Designing a nanobody against a PqqA binding protein

The target was a PqqA binding protein from Hyphomicrobiales, possibly a single domain of it: MSGEAPPLSPAVVPRLPRGVRFSRDEARGRFVLLAPERILEPDEIAVEILRRIDGEATLGEIVDQLARDFAAPREEVAADVEEFLRGLNEKGMIEL

The starting binder was this nanobody, numbered sequentially along the chain: QVQLVESGGGLVQAGGSLRLSCVVSGSTFSGYEIGWYRQAPGKQRELVAAIAGFGRTEYVDSVKGRFTISKDNAKKTVYLQMNSLKPEDTADYFCNLRDGFFGKDVVWGQGTQVTVSS

Predicted structure:
């Protein structure tokens, strides 16, 4: 790789695998991503991406929703979402 | 390892312009929050401008309308365009990179000096 992976297909439908859950930690008032042997605390942007991963929306649809909702340039949103999904995929915490 | 290299500082007359560059190496560029901070002698380091996830920007009030932060993802570079410079802008300028998904502050650059003469 010359420092960047090829783009993910906009038709891919991300979903959380069995054993991985995105939930709210009511005691701390923040969200967590729960996995079999670890708990991750996503930051604000990661939370907003995770909110839109429902096993039905495509990558393209998720990026469209985020760009509209944040009034953000689509190319910036796409780059961030793809990097997030790749990072989770490398950890076994998202299916693409 | 992630590294930040600032450049573009120097001596400029009041009313002039400079463009600072912060080149990020050793990591993917997307997903980080990158900010420019400055520190004048005897003062605390203060945020000047930041570009966060989804390309969102923020500025300290004293530079709004004069400074513009931007980035070039292909070059993994963040810029600070500084227009209408004032002697009060004289400081060391540092870029900072923060993991925007699960991490915390990652690294600071070594800084670039900006001196604005009257």
């Amino acid at each position: 790789m010359s420092g960047e992976a090829p783009p993910l297909s906009p038709a891919v439908v991300p979903r959380l695998p069995r054993g991985v859950r995105f939930s709210r930690d009511e005691a701390r008032g923040r969200f967590v991503l729960l996995a079999p042997e670890r708990i991750l605390e996503p930051d604000e942007i990661a939370v907003e991406i995770l909110r839109r991963i429902d096993g039905e929306a495509t990558l393209g649809e998720i990026v469209d929703q985020l760009a509209r909702d944040f009034a953000a340039p689509r190319e910036e949103v796409a780059a961030d979402v793809e990097e997030f999904l790749r990072g989770l995929n490398e950890k076994g915490m998202i299916e693409l | 390892q992630v590294q930040l290299v600032e450049s573009g500082g120097g001596l400029v007359q009041a009313g002039g312009s400079l463009r600072l560059s912060c080149v990020v190496s050793g990591s993917t560029f997307s997903g980080y929050e990158i900010g420019w901070y400055r520190q004048a002698p005897g003062k605390q380091r203060e945020l000047v401008a930041a570009i966060a996830g989804f390309g969102r920007t923020e500025y300290v009030d004293s530079v709004k309308g004069r400074f513009t932060i931007s980035k070039d993802n292909a070059k993994k570079t963040v810029y600070l365009q500084m227009n209408s410079l004032k002697p009060e802008d004289t400081a060391d300028y540092f870029c900072n990179l923060r993991d925007g998904f699960f991490g915390k502050d990652v690294v600071w650059g070594q800084g670039t000096q900006v001196t604005v003469s009257s």

All structures and effects described here were computed, and none was measured by experiment.

The first design made the change G31L in the binder's CDR1, and its complex with the target was predicted to be looser than that of the starting nanobody. G31 had formed a backbone hydrogen bond to the target's D80. With leucine there, the binder could not be placed reliably, so no new contacts could explain the result. Glycine takes up little room and allows unusual backbone angles, and either property may have mattered. The starting nanobody remained the baseline, the design on which the next change was made and with which it was compared.

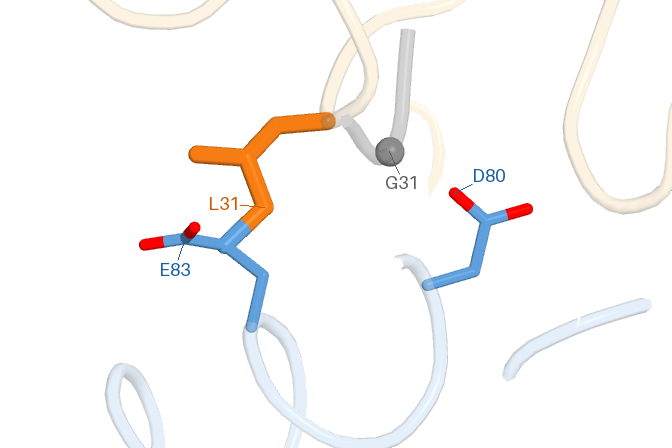
G31L near the target's D80 and E83, with the old side chain in gray, the new one in orange and the target's residues in blue. These views use one predicted model apiece and draw its polar contacts as dashes; the text goes by what most predictions agree on, which may be fewer bonds.

Think of the next change, F102W in CDR3, as a predicted upgrade to binding. The binder's phenylalanine had rested against L40, E41, P42, F84 and L88 of the target, and tryptophan met the same residues. This patch is largely nonpolar, so the broader ring probably covered more of it without needing new partners. W102 became part of the baseline.

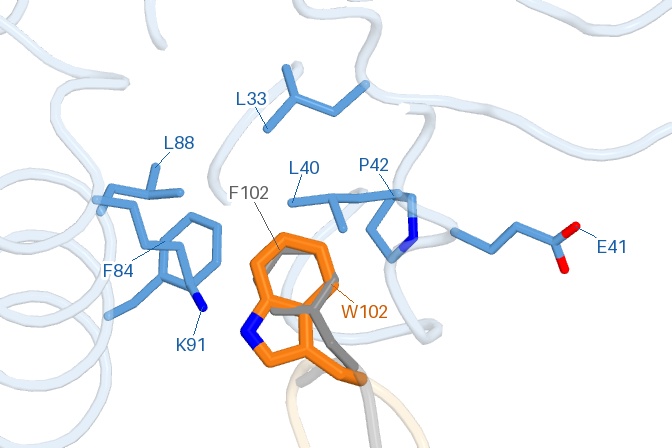
F102W among the target's L33, L40, E41, P42, F84, L88 and K91.

The predicted effect of R98K, also in CDR3, was weaker binding. Arginine had only grazed the target's D43, while lysine made no lasting contact, and the binder's F101 lost its packing against the target's I45. Both side chains are positive, but arginine reaches farther and offers more hydrogen bond donors, which may have helped it approach the aspartate and support the loop. R98 was kept.

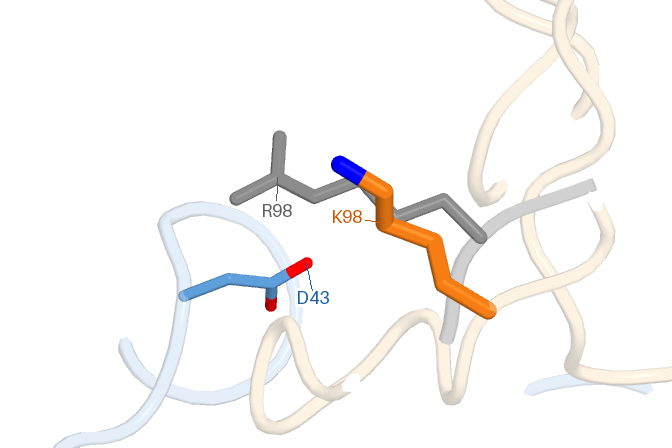
R98K beside the target's D43.

The complex formed with a binder bearing G100A in CDR3 was predicted to be tighter than with the baseline. Glycine had just brushed the target's D43 and I45, whereas alanine packed against I45. An unfavorable approach between two negative residues, the binder's E33 and the target's D43, also disappeared. A methyl group is a natural partner for isoleucine, and it may have steadied the loop as well. A100 was carried forward.

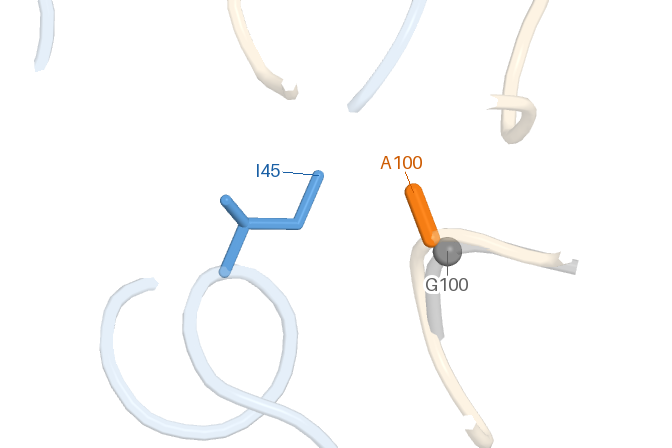
G100A next to the target's I45.

S30A in CDR1 can be thought of as an expected upgrade to binding. In the baseline, serine lay against the target's E83 without a hydrogen bond, and alanine packed against both E83 and A79. The hydroxyl was apparently dispensable, and a small nonpolar side chain may have suited this face of the target's helix better. The baseline now carried F102W, G100A and S30A.

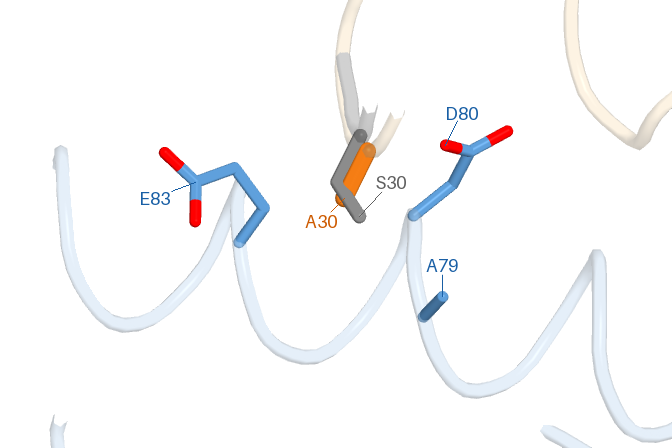
S30A with the target's A79, D80 and E83.

When G31L was tried on this updated baseline, the computed effect was much weaker binding. Leucine packed against the target's I45, D80 and F84, but the backbone hydrogen bond to D80 was gone and the binder shifted. The binder's K71 traded its salt bridge with the target's E76 for one with D80, and its F54 and F101 picked up the target's V81 and L40, respectively. Meanwhile, the binder's A30 left the target's A79, and its R56 left the target's F70. The new contacts seem to have come at the cost of a better overall fit, and the change was dropped.

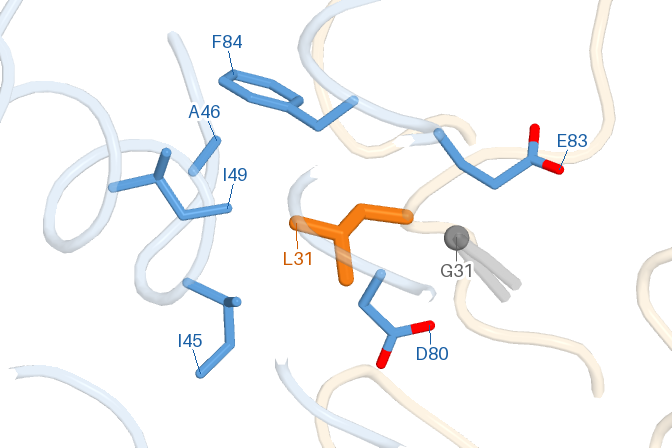
G31L with the target's I45, A46, I49, D80, E83 and F84.

With G31S at the same CDR1 position, the complex was expected to be far looser than with the baseline. Serine hydrogen bonded to the target's D80 in place of glycine's backbone bond, and the binder's F101 gained a backbone hydrogen bond to the target's D43. However, the binder's A30, F54 and R56 lost their packing against the target's A79, I49 and F70, respectively. Even a small side chain able to bond with D80 seemed to disturb the surrounding fit, so glycine stayed.

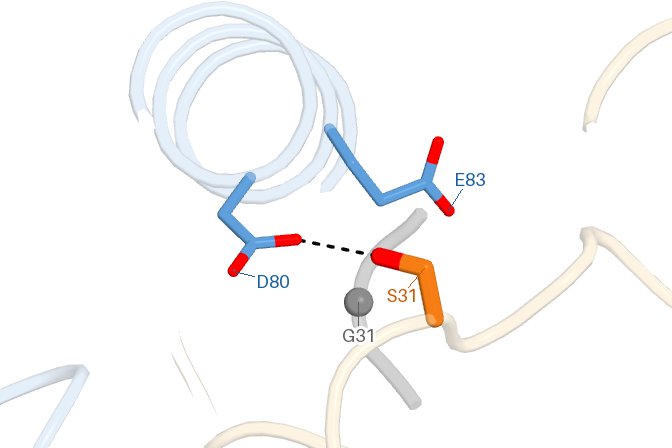
G31S near the target's D80 and E83.

Think of A52L in CDR2 as a neutral change for predicted binding. Neither alanine nor leucine kept up any contact with the target, so the extra nonpolar surface presumably had nothing there to cover. The baseline retained A52.

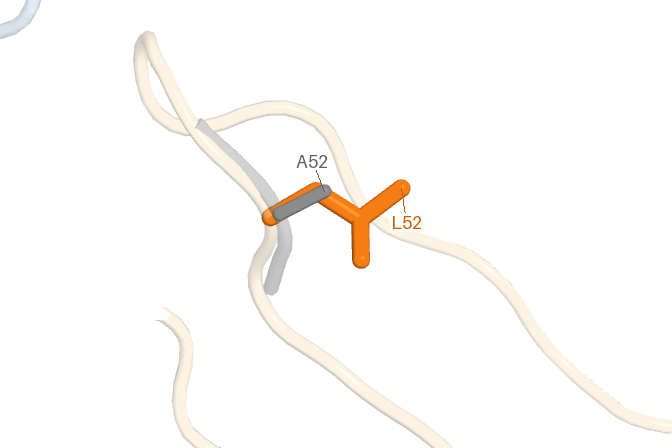
A52L, with no target residue close enough to be drawn.

The predicted effect of V106E in CDR3 was that binding became much weaker. Neither valine nor glutamate was in steady contact with the target, but the salt bridge that the binder's R98 made with the target's D43 in this baseline was lost. The new negative charge might have drawn the arginine away, or been unfavorable near such an acidic target. Losing valine might also have altered the loop. The contacts did not distinguish among these explanations, and V106 was kept.

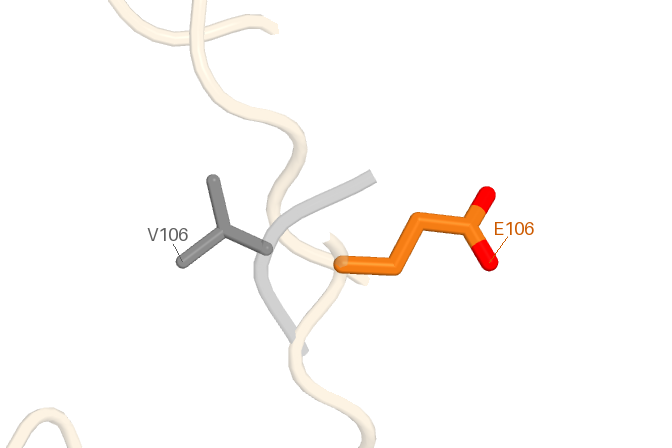
V106E, with no target residue near enough to appear.

A binder bearing F101L in CDR3 was predicted to form a far looser complex than the baseline. F101 had joined its backbone to that of the target's D43 through a hydrogen bond, and had packed against the target's I45, A46, D80, E83 and F84. The leucine design gave no trustworthy binding arrangement. Leucine is nonpolar but smaller and not flat, which suggested that hydrophobicity alone was not enough here. The change was set aside.

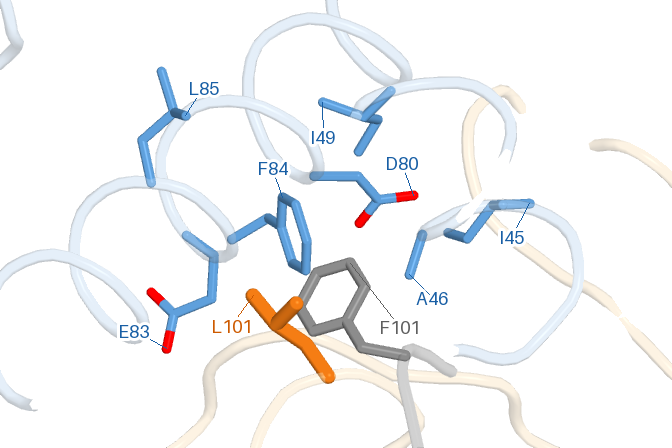
F101L, laid onto the earlier design's pose, with the target's I45, A46, I49, D80, E83, F84 and L85.

K104R in CDR3 is best thought of as neutral for expected binding. Lysine had no persistent partner on the target, and arginine found none either. Exchanging one positive side chain for another away from the contacts probably altered little, and the baseline kept K104.

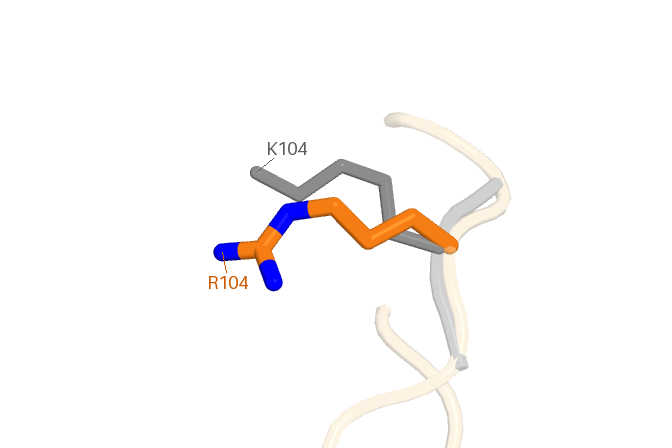
K104R, with no target residue within drawing distance.

For F101Y in CDR3, the expected effect was far weaker binding. Phenylalanine had been nestled among the target's I45, A46, D80, E83 and F84, but with tyrosine the position of the binder became uncertain, leaving no contacts to interpret. Tyrosine differs only by a hydroxyl, so the site may have lacked room for that group or a way to satisfy it once buried. F101 stayed.

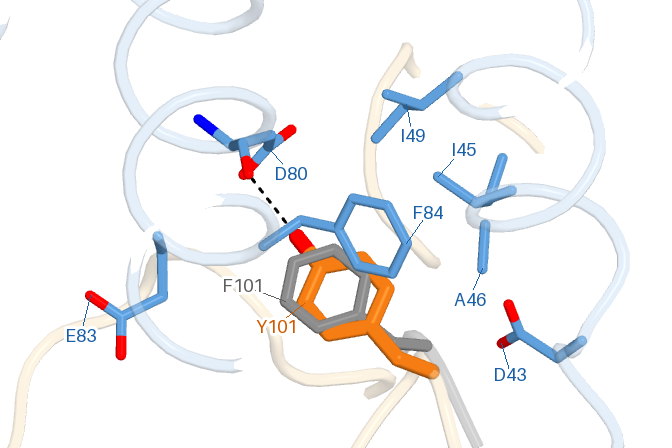
F101Y with the target's D43, I45, A46, I49, D80, E83 and F84.

The complex with G31M in CDR1 was modelled as much looser than with the baseline. Glycine's backbone hydrogen bond to the target's D80 disappeared, and methionine made no stable contact in exchange. The binder also lost the packing of A30 on the target's A79 and of R56 on its F70, along with the salt bridge from R98 to the target's D43. Leucine, serine and methionine differ in size and polarity, so their shared result pointed to a need for glycine itself. The baseline was unchanged.

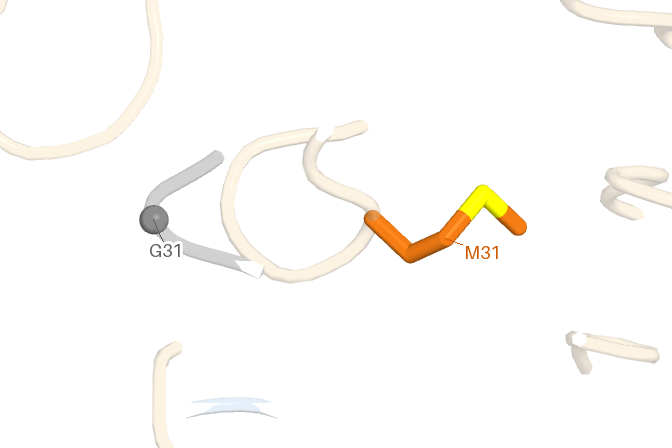
G31M, with the old binder laid onto the new pose and no target residue close enough to be drawn.

Think of F101H in CDR3 as a large predicted downgrade to binding. Histidine preserved the backbone hydrogen bond with the target's D43 and the packing against its I45, A46, D80 and F84. It stopped packing on E83 and formed hydrogen bonds to both D80 and E83. Elsewhere, the binder's G31 lost its bond to D80, and its A100 came away from I45. The new polar contacts apparently could not make up for these losses and for a smaller, less hydrophobic ring. Phenylalanine was retained.

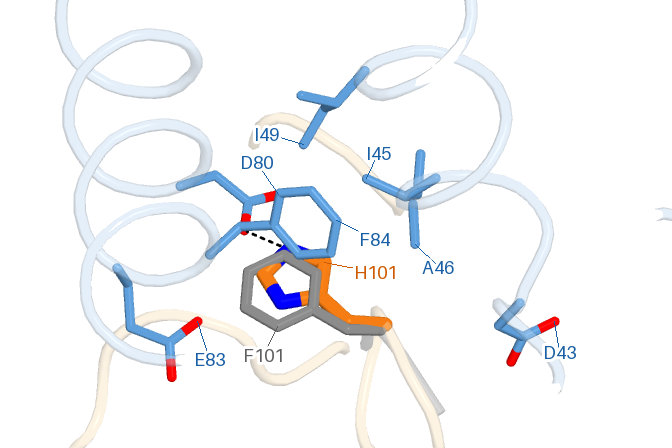
F101H among the target's D43, I45, A46, I49, D80, E83 and F84.

The predicted effect of G53R in CDR2 was much weaker binding. Glycine had made only glancing contact with the target's I45 and D80. Arginine packed against both and formed a salt bridge with the target's D43, while the binder's F101 gained contact with the target's I49. Yet the binder's R98 lost its own bridge to D43, and its F54 and A100 lost the target's L66 and I45, respectively. The long side chain seems to have taken over partners that were already engaged and crowded its neighbors. G53 stayed.

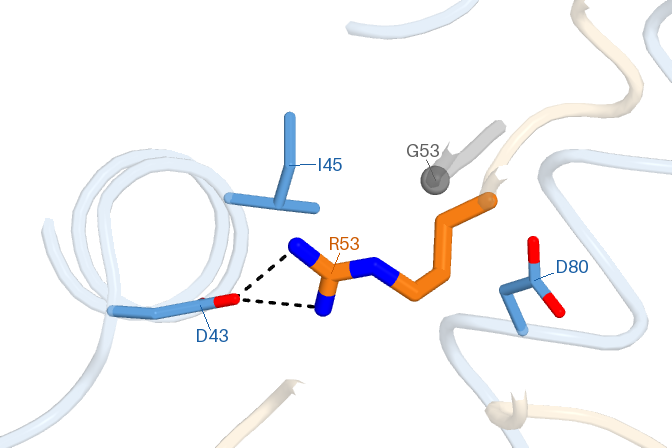
G53R with the target's D43, I45 and D80.

The complex formed with F101G in CDR3 was computed to be far looser than with the baseline. The change removed the ring that had lain against the target's I45, A46, D80, E83 and F84, and no dependable model of the complex emerged. Together with leucine, tyrosine and histidine, this suggested that the site needed the particular size, shape and nonpolar character of phenylalanine. The change was not adopted.

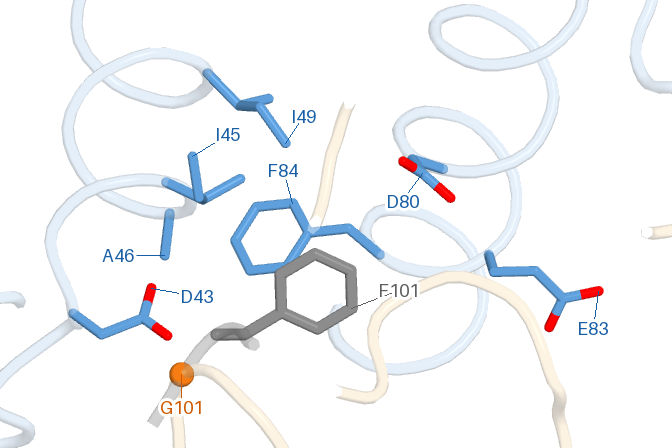
F101G with the target's D43, I45, A46, I49, D80, E83 and F84.

The best design overall combined S30A, G100A and F102W. It was predicted to bind far better than the starting nanobody, and its interface was modelled with confidence.

Its sequence was: QVQLVESGGGLVQAGGSLRLSCVVSGSTFAGYEIGWYRQAPGKQRELVAAIAGFGRTEYVDSVKGRFTISKDNAKKTVYLQMNSLKPEDTADYFCNLRDAFWGKDVVWGQGTQVTVSS

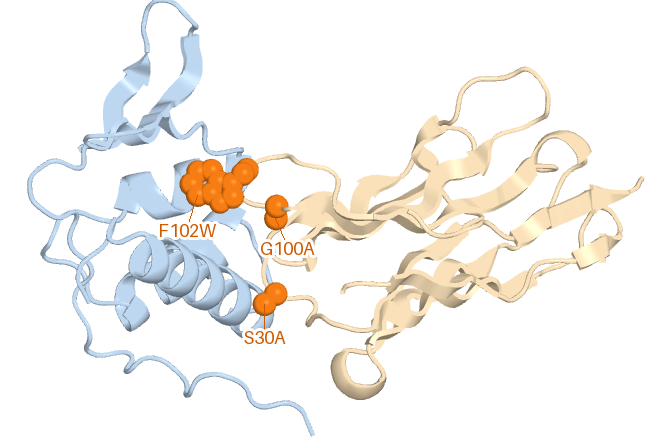
The whole final complex, with the target in pale blue, the binder in pale orange and the side chains that differ from the start as orange spheres.

For this target, the predictions favored an interface built on aromatic side chains. At binder position 101 they favored phenylalanine, packed among the target's I45, A46, D80, E83 and F84 and bonded through its backbone to D43. At 102 they favored the larger tryptophan, spread over the target's L40, E41, P42, F84 and L88. The binder's F54, which was never varied, lay against the target's I45, I49, L66, F70, V77 and D80.

Around these rings, the predictions favored small binder residues: alanine at 30 and 100 for close packing, glycine at 31 for its backbone bond to the target's D80, and glycine over arginine at 53. Positive side chains met the target's acids, with the binder's R98, R56 and K71 paired to D43, E44 and E76, respectively. Only R98 was tested among these, and arginine was preferred to lysine. The changes to avoid were a side chain at 31, replacement of F101, and added bulk or charge that cost existing contacts, as with G53R and V106E.